Engineer: The target is a bacterial acyl-ACP thioesterase, with this sequence: MYTFDSRVRYSEVGEDARITVNAIIDYMQDCTNFQSEDLGVGLEYHKKKQLMWVLNSWQIVIEKYPAMGEEITVGTQAYGFEKMFGYRNFLITDSSGECVAKANSIWVLMDLKKNRPMIVTPEIGDVYGVHDPLEMDYAPRKIKLPESGEKQDGFLVKEYHLDTNHHVNNRQYVQMATEYLPHMESEIKELRAEYRKQAVLGDKIIPVVYTVNSKEIVVALDGEDQKPFAVVQFFLR

The starting minibinder is: MTRRERIKAYLSRLIDAVWARTMALLDKTSPEDSAAYARLMEVFDGLFDLRDVIKTADLDETERKIAALERRL

The two are predicted to dock like this:
């Protein structure tokens, strides 16, 4: 497993002085980027090859929320490749080696010239190495929308939502969705995200909130065509 | 082999076949080829999702969904 050490920073905590879910996501994404750079298949490699790994889905199980200043170790490993898909786990542990969070992620390899998915060849996949998947209850890639939801007021995509590729950063969809959780009594035990299409500057996002029960909420971040850019599912403590 | 194992194996073979047809169109840009590519990708995605849940799926419903996806080929 590729790892790096950090400690929870002031900019990574919420009002309770504990790490936020978005900071956990950022740590996991940074870990993948660090591994790719160290393997020589980082940003410059992808630019030359005109390839891109696009995140399709998250499943993140969170056992505890470290406080500001606590030391953590962030790890990642690929566990398989099939057709256009790459499969990758993440693990965050505290200084005692206890689990903070585990994740599964599914990625699609994109050919940027053709703007289409492509096969993950051995030349591409073998560089990462393949490890056995972490023990966790793996959910399906797709999130099934419940029967009925409540439309919310729409909002426009602004420049601060965008990444360097002029699309809404995938972490922003999770941030947007968390706005619809009850505050103060809610702690996310598990989240799932499914990214279906990319939003750009000026797109209108119309959230639809599905309250399955007091512990399960699904947020679909719909476009004007009533089809989601992303779907985020939360399981609360 | 159990019924579930046979259906999973059939799904894997069908996924491979649909993927191969889809990849044969990867460089094709005509309107007809682009429409075929999009349809095959939707069928591939549906079959992949059926295999993804096969451990706990209702098998009669799964077979009906497979047949529906095959009709789109």

Analyst: Every structure and every effect on binding discussed here comes from computation rather than from an experiment.

Engineer: What do the binder mutations R13E and L26Y, both in helix 1, do?

Analyst: Predicted affinity increases, and both are carried forward. The binder's L26 rests against target K114 and R116, with a backbone hydrogen bond to R116. Tyrosine keeps that bond and the K114 contact, reaches target M118, and hydrogen-bonds to target D111. Position 13 has no lasting contact before or after, so the tyrosine is the likelier contributor, though the two are not separated.

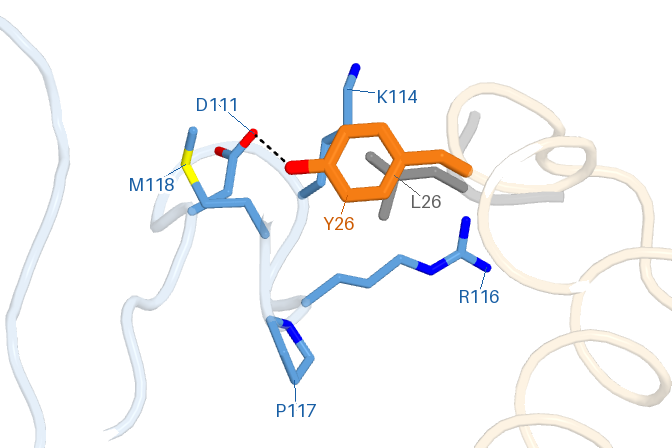
L26Y near target D111, K114, R116 and M118, with the old side chain gray, the new one orange and target residues blue. Each close-up shows one of several predicted models, with close polar atoms joined by dashes; some don't hold up in repeat predictions, and the text doesn't count them.

Engineer: On that design, what about W19Q with Y37D?

Analyst: They are predicted to impair binding severely. Binder W19 in helix 1 lies against target K83, M84 and I119, and Y37 in helix 2 against target R116. The variant cannot be placed reliably, so its contacts are unknown. Trading two broad rings for smaller polar groups plausibly removes too much packing.

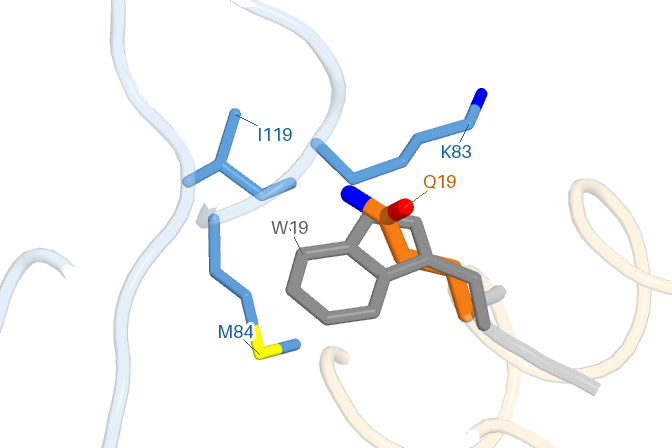
W19Q with target K83, M84 and I119.

Engineer: How do W19D, K28W and D45W fare together?

Analyst: They bring a large predicted loss. Binder D19 forms a salt bridge with target K83 but gives up M84 and I119. In the binder's loop, W28 leans on target R116, while the backbone bonds to that arginine from positions 25 and 28 disappear. Binder W45 touches target M84, F85, V108 and R141, at the cost of salt bridges to R141 and K142. The added bulk apparently cannot replace what is lost.

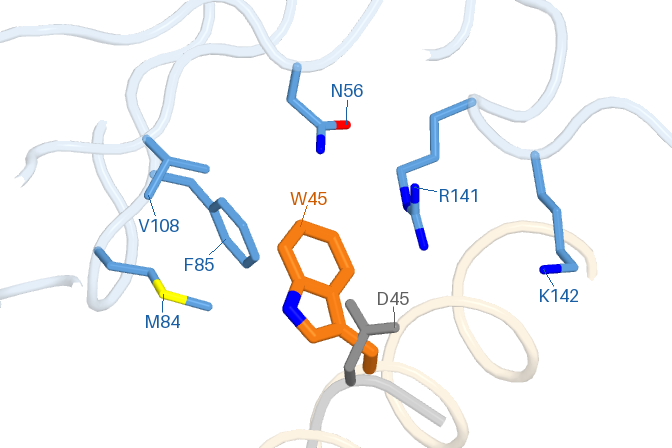
D45W among target M84, F85, V108, R141 and K142.

Engineer: What happens with Y37I and F48R?

Analyst: Predicted affinity decreases sharply, and no dependable bound arrangement emerges. Binder F48, in helix 2, normally sits against target E82 and F85. Arginine would put a positive charge near target R141, and isoleucine removes the ring beside target R116. Either could be responsible.

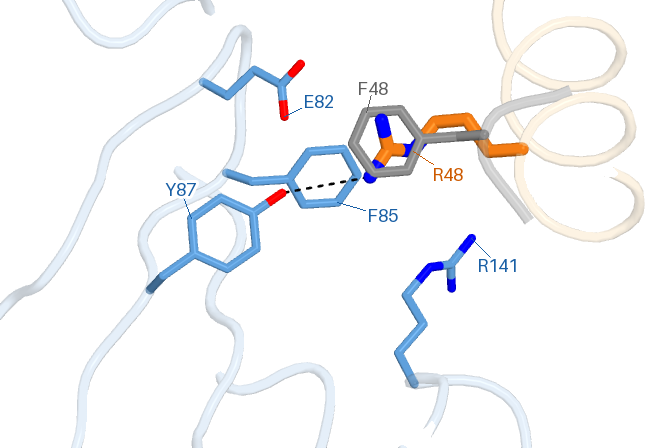
F48R beside target E82, F85, Y87 and R141.

Engineer: And the step combining W19F, F48M and D52E?

Analyst: Predicted binding is essentially unchanged, so none is adopted here. Binder F19 holds target K83 and I119 but not M84, and M48 holds target F85 but not E82. Like the aspartate, binder E52 touches target P140 and hydrogen-bonds to the backbone of R141. Each mutation preserves hydrophobic or acidic character, which may explain the tolerance.

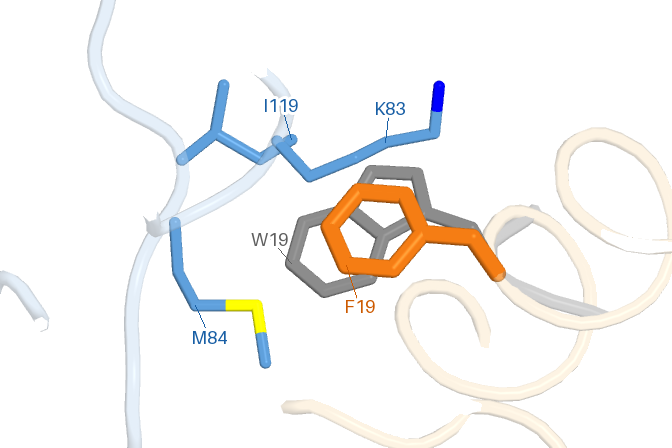
W19F with target K83, M84 and I119.

Engineer: What does M23Q do alone?

Analyst: It is computed to be favorable and joins the best design so far. This helix 1 position only grazes target P117 as methionine and target I119 as glutamine, and binder Y26 loses its contact with target M118. The contacts do not explain the gain.

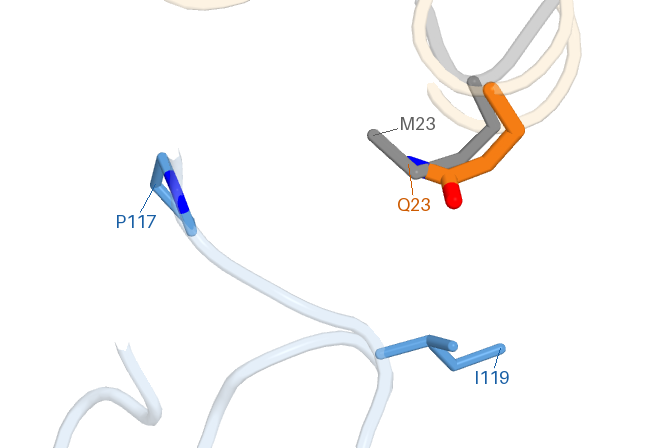
M23Q near target P117 and I119.

Engineer: What about F44A, in helix 2?

Analyst: Predicted affinity stays about level, and F44 is retained. Its ring covers target K83, M84 and F85, whereas alanine makes no persistent contact. Binder D52 also loses its hydrogen bond to target R141. Binder F48 now reaches target K83, which may partly compensate. Even a well-packed residue can be dispensable in the predictions.

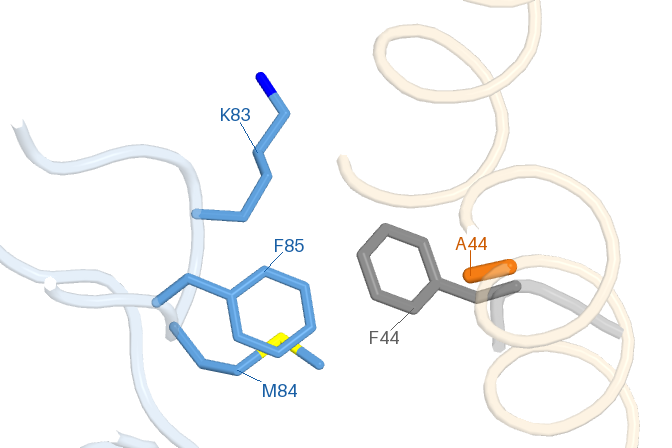
F44A facing target K83, M84 and F85.

Engineer: How do K28E, Y37Q and D52E compare with the best design so far?

Analyst: The result is a predicted loss, although all three keep their partners: target R116 for binder positions 28 and 37, and target P140 and R141 for position 52. Glutamine may support the flat end of an arginine less well than a tyrosine ring does, but the contacts give no clear cause.

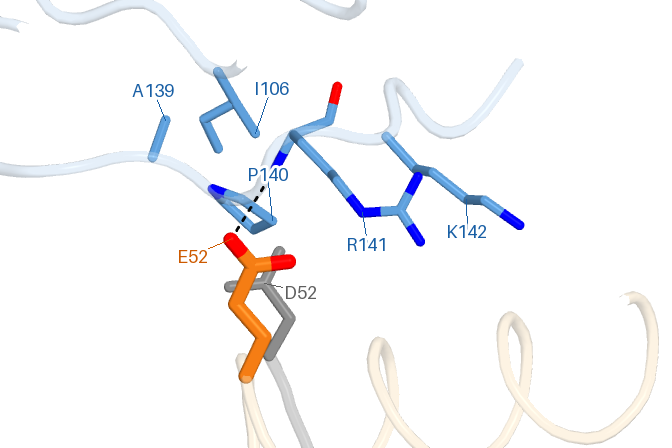
D52E near target P140, R141 and K142.

Engineer: What comes of W19F, S34D and L47V?

Analyst: They are predicted to improve binding, and all three are kept. Binder S34, in helix 2, only brushes target R116, while aspartate forms a salt bridge with it. Binder F19 retains target K83 and I119 but loses M84, and position 47 has no regular partner either way. The new charge pair is an appealing explanation, but no step isolates it.

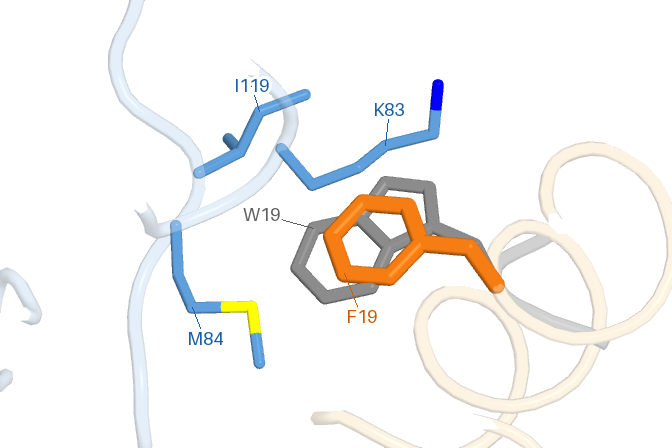
W19F against target K83, M84 and I119.

Engineer: From there, what do Q23V, D34Y and F44I do?

Analyst: Predicted affinity decreases steeply. Binder Y34 still lies against target R116 but cannot form the salt bridge. Binder I44 only skims target M84, and V23 has no stable contact. The salt bridge from binder D27 to target K114 also goes. Since alanine is tolerated at 44 in an earlier design, the lost charge pairs may matter more than the lost ring.

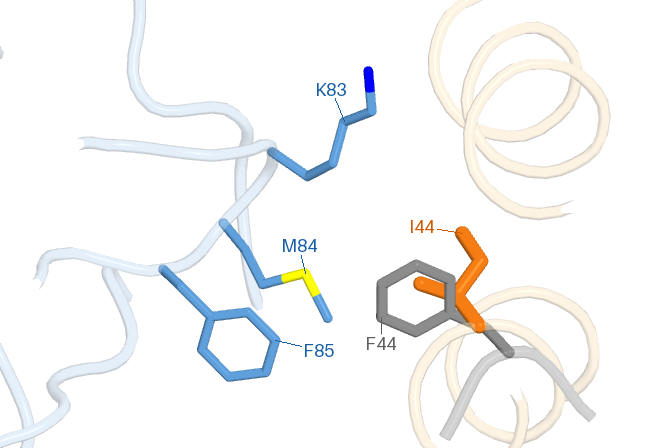
F44I beside target K83, M84 and F85.

Engineer: And K28Y with F44D?

Analyst: That pair is computed to be strongly unfavorable. Binder K28 by now hardly meets target R116, and tyrosine restores a backbone hydrogen bond there. Binder D44, however, keeps only a faint contact with target M84. A carboxylate beside the nonpolar target M84 and F85 may pay a price for shedding water that alanine avoids, though K28Y could share the blame.

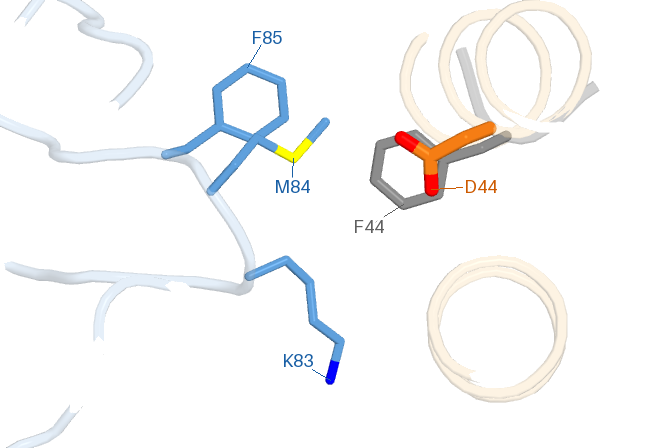
F44D with target K83, M84 and F85.

Engineer: What is the effect of F48Y and D49A?

Analyst: A large predicted loss follows. Binder Y48 adds hydrogen bonds to target E82 and Y87, but A49 gives up salt bridges to target R141 and K142. Binder D45 also loses its bridge to target R141, although binder D52 gains one. Disrupting this charged cluster may outweigh the new hydrogen bonds.

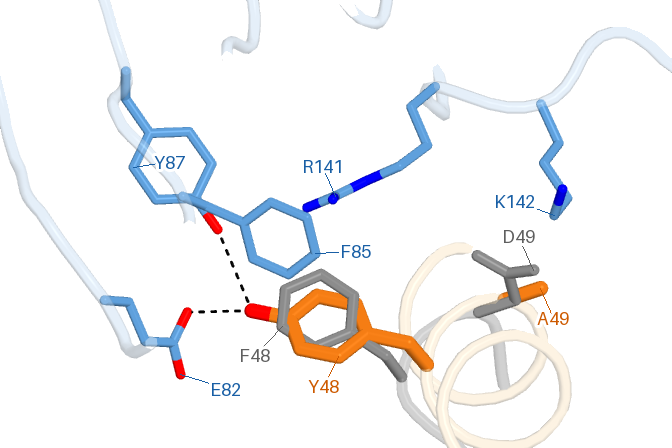
F48Y and D49A among target E82, F85, Y87, R141 and K142.

Engineer: What happens when K28I is paired with F48A?

Analyst: Predicted affinity decreases by a wide margin, and the binder's position on the target becomes too uncertain to describe. Binder K28 has little contact with target R116 to lose, whereas alanine at 48 is too short to cover target E82 and F85 as the ring does. F48A therefore seems the likelier cause, though this step does not isolate it.

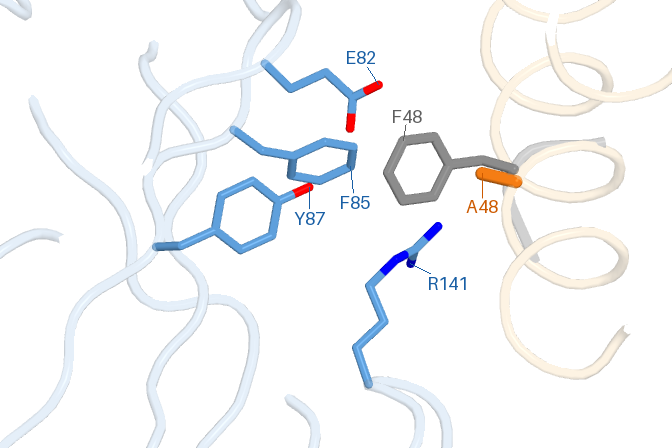
F48A facing target E82, F85, Y87 and R141.

Engineer: How does F19M do by itself?

Analyst: It makes no appreciable difference to predicted binding, so F19 stays. Methionine keeps the contacts with target K83 and I119 and adds M84. This suggests that a flexible hydrophobic chain serves here about as well as a ring.

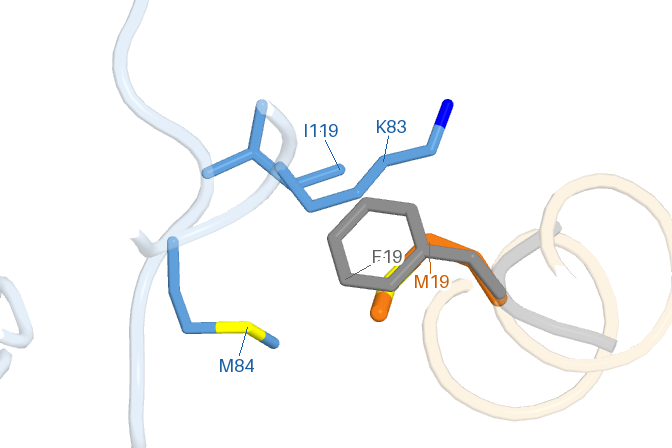
F19M near target K83, M84 and I119.

Engineer: What about Y37L, D49Y and V53M, all in helix 2?

Analyst: Together they are predicted to impair binding greatly. Binder L37 still meets target R116, and M53 still meets target P140. Binder Y49 touches target K142 but forms neither of the aspartate's salt bridges, and binder D52 lets go of target P140 and R141. A weaker hold on that basic loop is again a plausible cause.

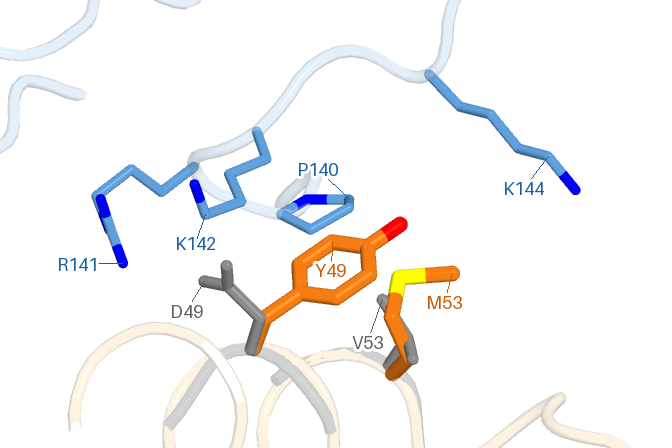
D49Y and V53M beside target P140, R141, K142 and K144.

Engineer: What do Q23V, Y37I and D49W give?

Analyst: Predicted affinity decreases markedly, and the placement is too uncertain to read new contacts from. The mutations remove the glutamine near target I119, the ring against target R116, and the charge paired with target R141 and K142. Their separate costs cannot be told apart.

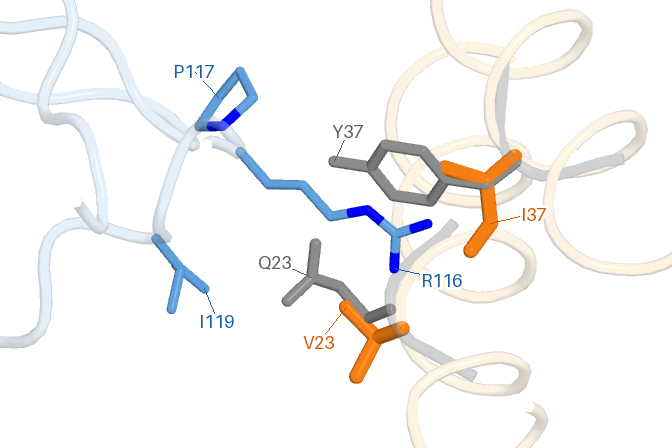
Q23V and Y37I near target R116, P117 and I119, with the variant laid onto the earlier design's pose.

Engineer: How does F48M fare with V53G?

Analyst: The combination is computed to be unfavorable. Binder M48 keeps target F85 and loses E82. Glycine has no side chain to replace valine against target P140, and the neighboring binder D52 loses its hold on target P140 and R141. F48M also appears in a neutral step, so suspicion falls on glycine, which can loosen a helix too.

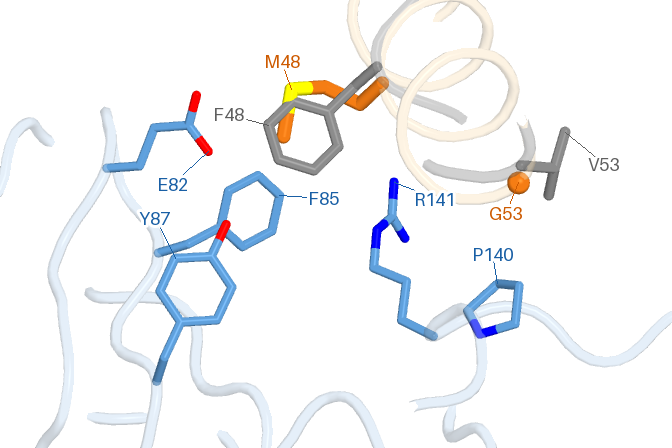
F48M and V53G with target E82, F85, P140 and R141.

Engineer: And D34S, Y37Q and F48D?

Analyst: The predicted loss is large, with no trustworthy model of the complex. Target R116 is deprived of both the binder's acidic partner at 34 and its ring at 37. Binder D48 would also put a negative charge near target E82, where a hydrophobic group lay against F85. All three may contribute.

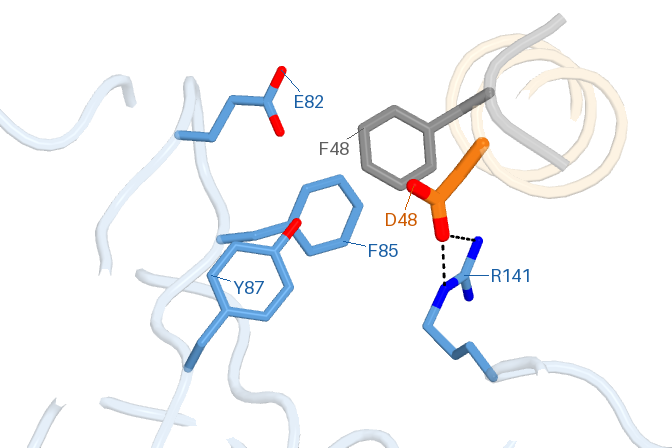
F48D near target E82, F85, Y87 and R141.

Engineer: Which design is best overall?

Analyst: The one carrying R13E, W19F, M23Q, L26Y, S34D and L47V, whose predicted affinity is far above that of the start: MTRRERIKAYLSELIDAVFARTQALYDKTSPEDDAAYARLMEVFDGVFDLRDVIKTADLDETERKIAALERRL

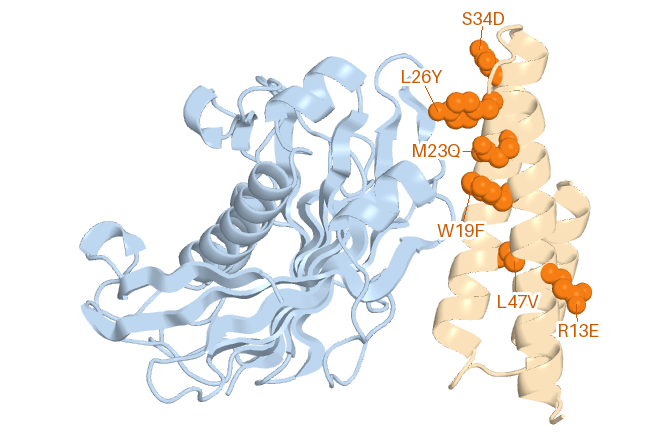
The whole final complex, with the target pale blue, the binder pale orange and side chains that differ from the start as orange spheres.

Engineer: What does this target want from a binder?

Analyst: The predictions favor acidic side chains facing its basic residues: binder D16 at target K83, D27 at target K114, D34 at target R116, and D45 and D49 at target R141 and K142. Binder R51 pairs with target E82, while binder D52 and V53 rest on target P140.

They also favor hydrophobic packing among those charges. Binder position 19 accepts phenylalanine or methionine against target K83 and I119, and binder F48 suits target F85. Tyrosines fit at 26, bonding to target D111, and at 37, against target R116. Glutamine is preferred to methionine at 23, for unclear reasons.

The changes to avoid, all judged from combined mutations, are removing the binder's charge at 49, replacing Y37, putting glycine at 53, and placing charged or strongly polar side chains at 19, 44 or 48.